# Designing a minibinder for a LysR substrate-binding domain-containing protein

The target is a LysR substrate-binding domain-containing protein from Comamonadaceae.

Target sequence: MSLHLLHQLAQAQLPVNLFAGEEVDRLRVLQLAGHVRAVIPLPVRTLYGFDQPPATVQAVTPLGLRMIRRFPAANRQRAASAASPSQRRTLAF

Starting binder: GLIVDIEVTKDGMLIVTMRRKGSSGPMTALFFLRDLEKDPRRMRRQLRYLMLRVQGKDFSDPLTESILETILKTIVRMVERVRNQ

All structures and effects of sequence changes described here are computed predictions, not measurements.

## The binder's strands and their surroundings

Step 1. Is E7A with L30N predicted to strengthen or weaken binding?

Result: Neither; predicted binding stays about the same, and the starting design remains the current lead. In the binder's first strand, A7 gives up a hydrogen bond to target S86 and a salt bridge to R88. In its third strand, N30 loses contact with target L18 but keeps its backbone pairing with N17. New backbone bonding between binder V8 and target S86 may offset the losses.

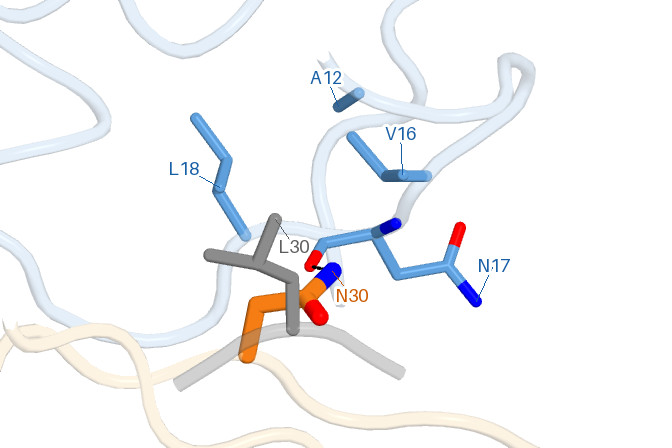
L30N beside target V16, N17 and L18, with the old side chain gray, the new one orange and target residues blue. Only one of the repeated predictions is pictured each time, with dashes for its possible hydrogen bonds; the text counts only contacts that most of the models share.

Step 2. Does L30F with F32S help or hurt?

Result: Neither, in the prediction. The larger binder F30 reaches target Q8 but loses the backbone bond to N17. The small S32 gives up the old ring's packing against target L5, Q8 and E23. These third-strand changes could be masking each other.

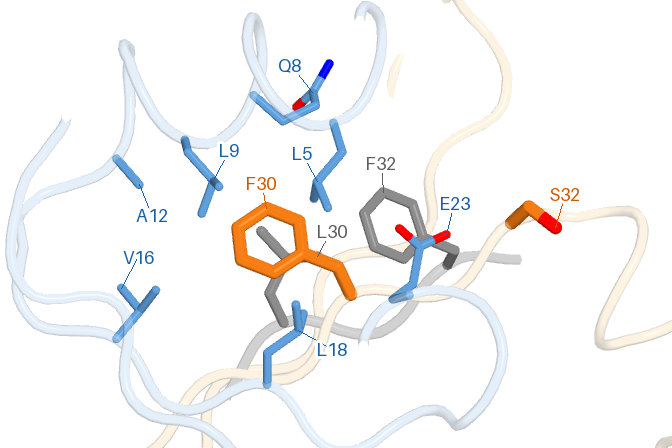
L30F and F32S near target L5, Q8, V16, L18 and E23.

Step 3. With F32R and R81E, does the binder hold on as well as before?

Result: Yes, just as well, as modelled. Binder R32 forms a salt bridge with target E23, while binder R34 loses its own. In the third helix, E81 turns a like-charge encounter with target R89 into a salt bridge. Lost aromatic packing and R32's closeness to the positive target R26 may cancel any benefit.

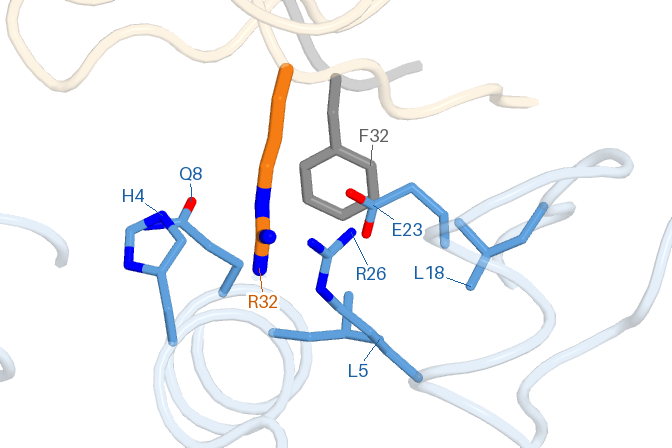
F32R near target L5, Q8, E23 and R26.

Step 4. Is binding preserved with G1E and M27I?

Result: Yes, predicted binding is essentially preserved. Before and after, the binder's first residue only grazes target F93, and third-strand position 27 only grazes target N17, so there is probably little to disturb.

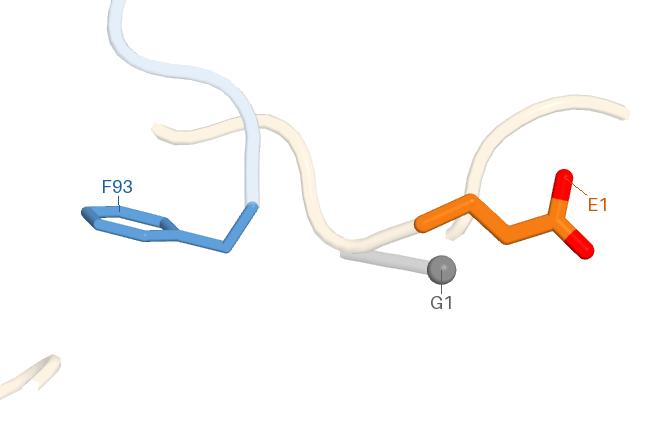
G1E beside target F93.

Step 5. What's the binding verdict on T28I with F32M?

Result: No real change is predicted. Binder I28 keeps threonine's contact with target V16 and the bonds to N17, which use the binder's backbone and need no hydroxyl. M32 loses most of the ring's contacts, again suggesting that F32 is replaceable in this design.

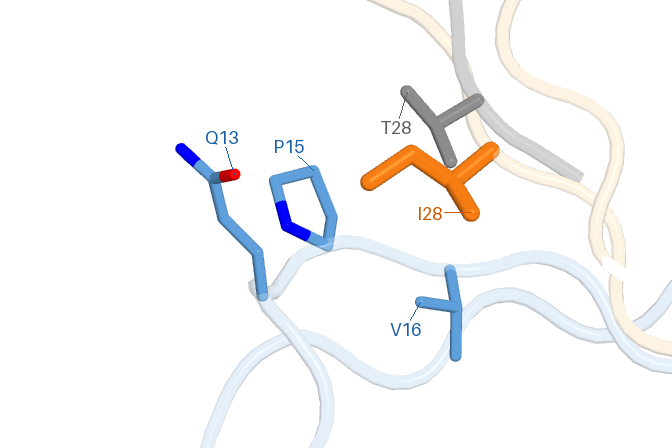
T28I near target P15 and V16.

Step 6. Is M27L with D35S expected to strengthen or weaken binding?

Result: Neither; expected binding is about level. Binder L27 makes no lasting target contact. In the first helix, S35 removes a negative charge near target E22 and E23, but contact with target A20 fades and binder R34 loses its salt bridge. Relief and loss may balance.

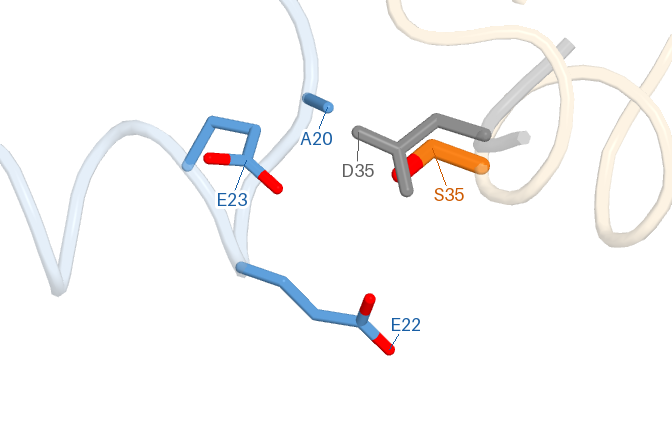
D35S near target A20, E22 and E23.

Step 7. Does V8A help or hurt?

Result: Neither, by the prediction. This first-strand residue bonds to target Q87 backbone to backbone, which alanine does as readily as valine.

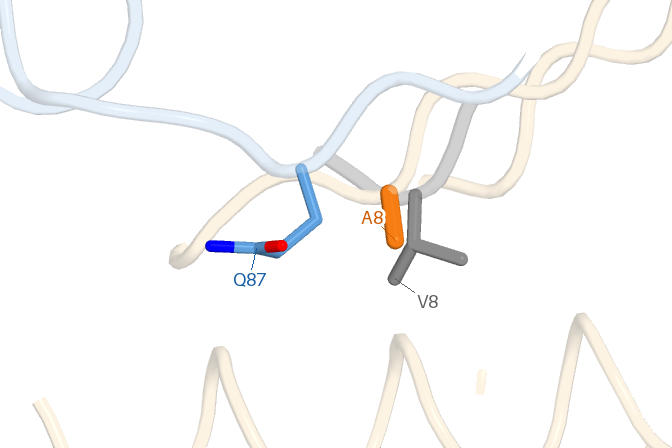
V8A beside target Q87.

Step 8. Does the M27Y variant hold the target as well as the current lead does?

Result: Yes, its predicted grip is much the same. Even a large ring at binder position 27 only brushes target N17. A new contact between binder K10 and target S84 brings no evident gain.

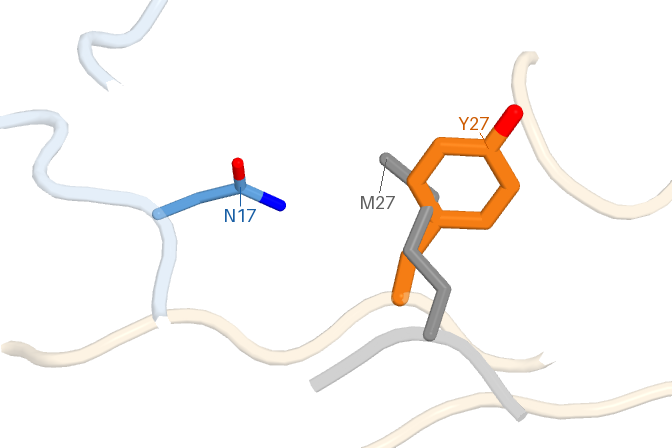
M27Y beside target N17.

Step 9. Is binding preserved with L2M and R81K?

Result: Yes, computed binding is essentially unchanged. In the first strand, M2 keeps its backbone pairing with target F93 but no longer rests against it. Binder K81 lies against target Q87, without the close approach to R89. Any effects of these shifts appear small or offsetting.

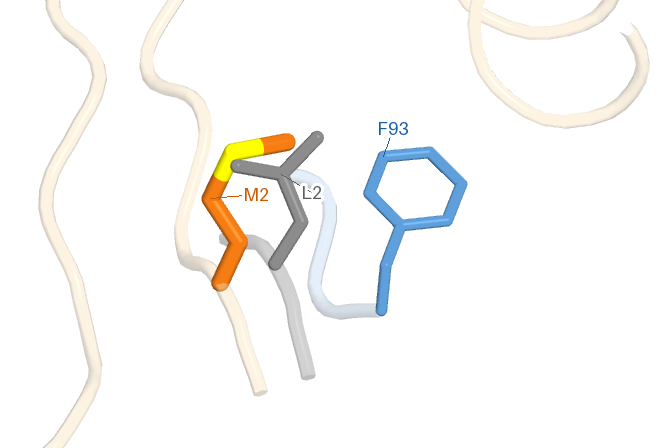
L2M beside target F93.

Step 10. What's the verdict on M27Q?

Result: Indifferent, with no real change in predicted binding. Binder Q27 only skims target N17, and binder L30 loses contact with target V16. Aliphatic, aromatic and polar residues all seem acceptable at position 27, as suits a site on the fringe of the interface.

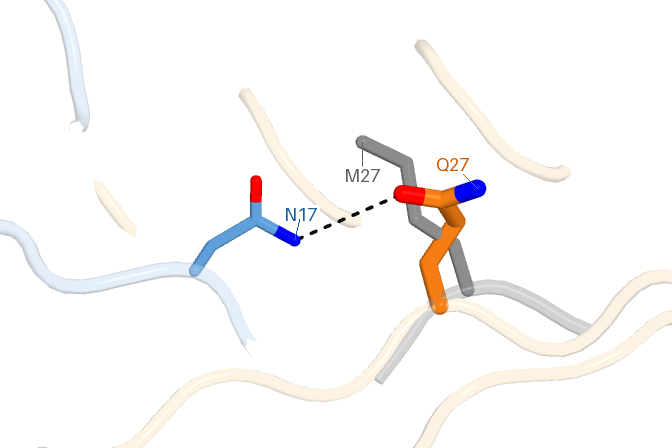
M27Q beside target N17.

## The first strand and the loops

Step 11. Is E7D with D11A predicted to strengthen or weaken binding?

Result: Neither; the prediction hardly moves. The shorter binder D7 still bonds to target S86 and touches R88, but loses the salt bridge. In the following loop, A11 makes only glancing contact, as aspartate does, and its methyl group cannot form hydrogen bonds.

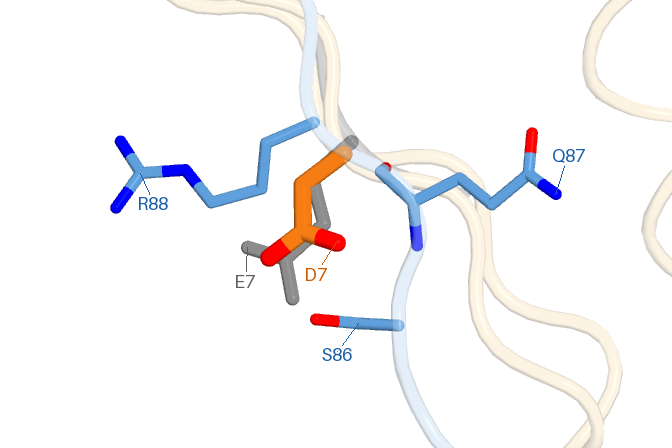
E7D near target S86, Q87 and R88.

Step 12. Does K10R help or hurt?

Result: Neither, as computed. Lysine in this binder loop has no stable partner, whereas arginine leans on target S84. The added contact brings no hydrogen bond or charge pairing and seems too modest to matter.

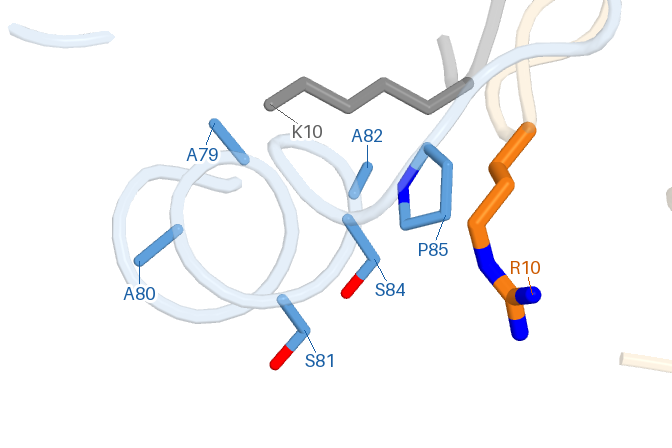
K10R near target A82, S84 and P85.

Step 13. With both K10R and K38E, does the binder hold on as well?

Result: Yes, about as well in the prediction, so the starting design is still the current lead. Binder R10 now only brushes target S84 and P85. Reversing the charge at loop position 38 removes a contact with target E22 that is already faint.

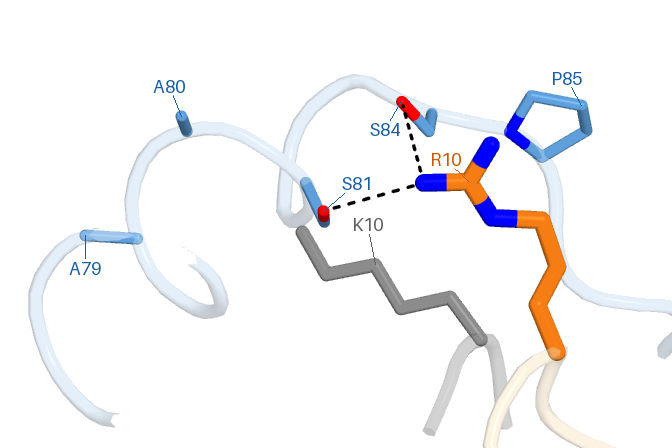
K10R near target S81, S84 and P85.

## The faces that meet target F19 and Q8

Step 14. Is binding preserved in the Q46P variant?

Result: Preserved and greatly improved, in the prediction; this becomes the current lead. In the binder's second helix, Q46 lies against target F19 and hydrogen-bonds to its backbone. P46 keeps the packing and loses the bond, so the contacts alone do not explain the gain. Proline's rigid, nonpolar ring may suit the aromatic F19 or reshape the helix favorably, although proline often disrupts helices.

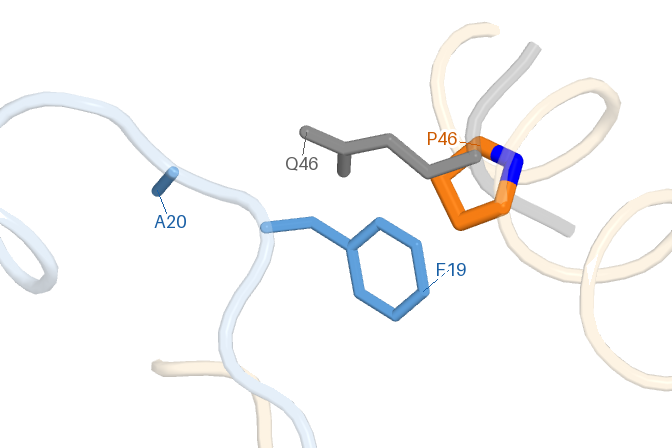
Q46P beside target F19 and A20.

Step 15. What's the verdict on adding V8Y and A29H?

Result: Unfavorable, with far weaker predicted binding; both are dropped. In the current lead, binder V8 pairs with the backbone of target Q87, and third-strand A29 sits against target F19. The variant cannot be placed reliably on the target, so its contacts are unknown. Histidine may crowd F19, or tyrosine may be too bulky where valine and alanine fit, but neither change can be singled out.

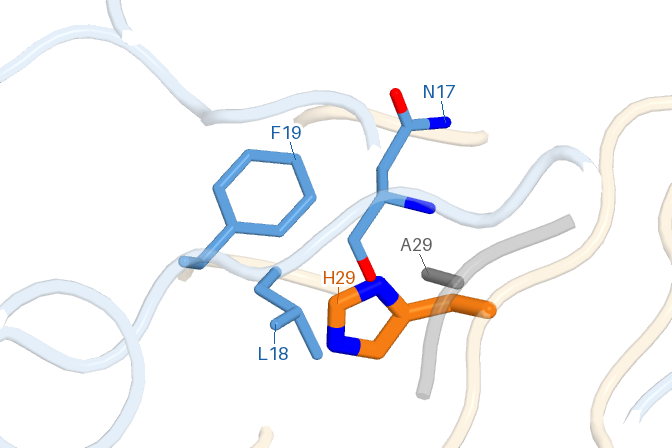
A29H near target N17, L18 and F19.

Step 16. Is E7D with D11S predicted to strengthen or weaken binding?

Result: It is predicted to strengthen it, and both changes join Q46P in the current lead. Here binder D7 keeps glutamate's packing and salt bridge with target R88. With P46 present, binder D11 has a hydrogen bond to target Q8 and a salt bridge to R78. S11 trades these for a backbone hydrogen bond with target Q8 and a hydrogen bond to Q11.

Elsewhere, binder F32 reaches target L18, binder R34 bonds to target Q8, and binder D35 meets target E23. A small, neutral hydroxyl plausibly suits the target's glutamines, though serine is not tested alone.

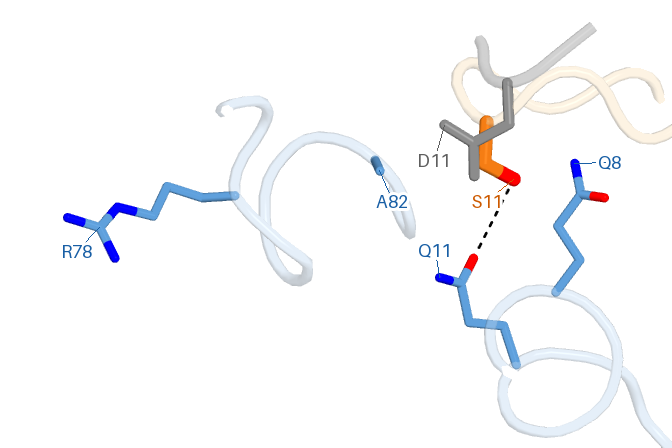
D11S near target Q8, Q11, R78 and A82.

Step 17. Does R44K with Y49W help or hurt?

Result: Neither, as modelled, and the current lead stays. In the binder's second helix, position 44 has no lasting target contact with either residue. W49 covers target F19 and P54 as tyrosine does, suggesting that either aromatic ring serves.

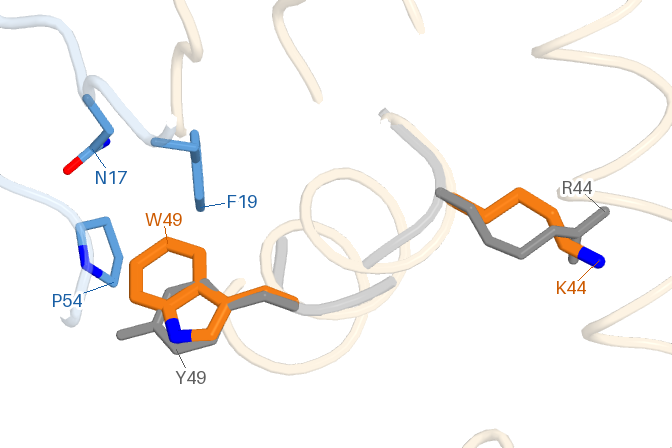
Y49W and R44K, with target N17, F19 and P54.

Step 18. With S11D and T28S, does the binder hold on as well as before?

Result: No, it is predicted to hold on less well, and neither change is kept. Binder S28 retains threonine's contacts with target V16 and N17, while D11 loses the hydrogen bonds to target Q8 and Q11. Binder D7 and F32 lose their packing with target R88 and L18, respectively, and binder R34 loses its bond to target Q8. Together with step 16, this points to serine at position 11, although T28S may contribute.

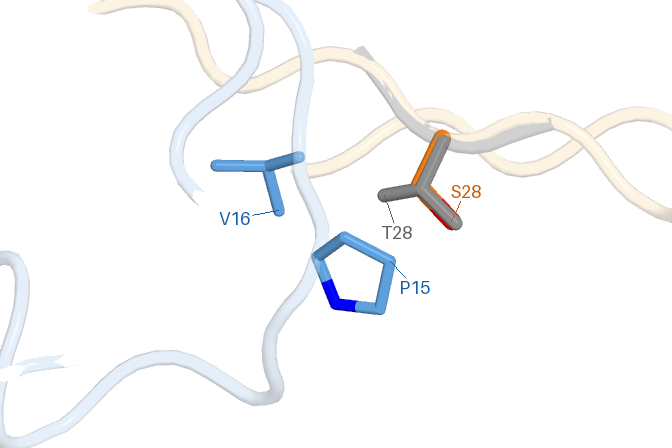
T28S near target P15 and V16.

## The whole interface

The best design overall comes from step 16 and carries E7D, D11S and Q46P. It is predicted to bind far better than the start, with a confidently modelled interface.

Final binder: GLIVDIDVTKSGMLIVTMRRKGSSGPMTALFFLRDLEKDPRRMRRPLRYLMLRVQGKDFSDPLTESILETILKTIVRMVERVRNQ

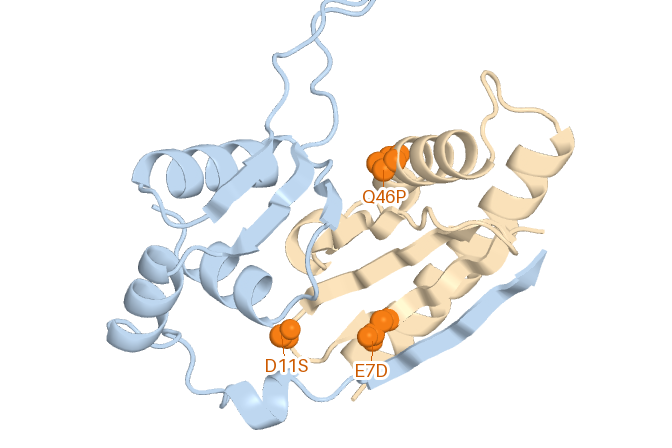
The final complex, with the target pale blue, the binder pale orange and the side chains changed by E7D, D11S and Q46P as orange spheres.

The predictions favor a binder that pairs with the target's strands through its backbone: binder positions 2, 4, 6 and 8 along target Q87 to F93, and positions 28 and 30 at target N17. The third helix backs the first pairing with mostly nonpolar side chains, including binder I67, I71 and M78.

Around target F19, they favor a nonpolar surround of binder A29, F31, P46, L50 and an aromatic residue at 49. Proline at 46 is the only change shown to improve predicted binding by itself. Near target Q8 and Q11, serine appears preferable to aspartate at binder position 11, on the evidence of paired changes. Either acidic residue at binder position 7 can pair with target R88.

The predictions argue against enlarging binder positions 8 and 29 together, and against combining aspartate at 11 with serine at 28. They show little return from the changes tried at binder positions 1, 10, 27, 38 and 44, or from adding salt bridges at 32 and 81.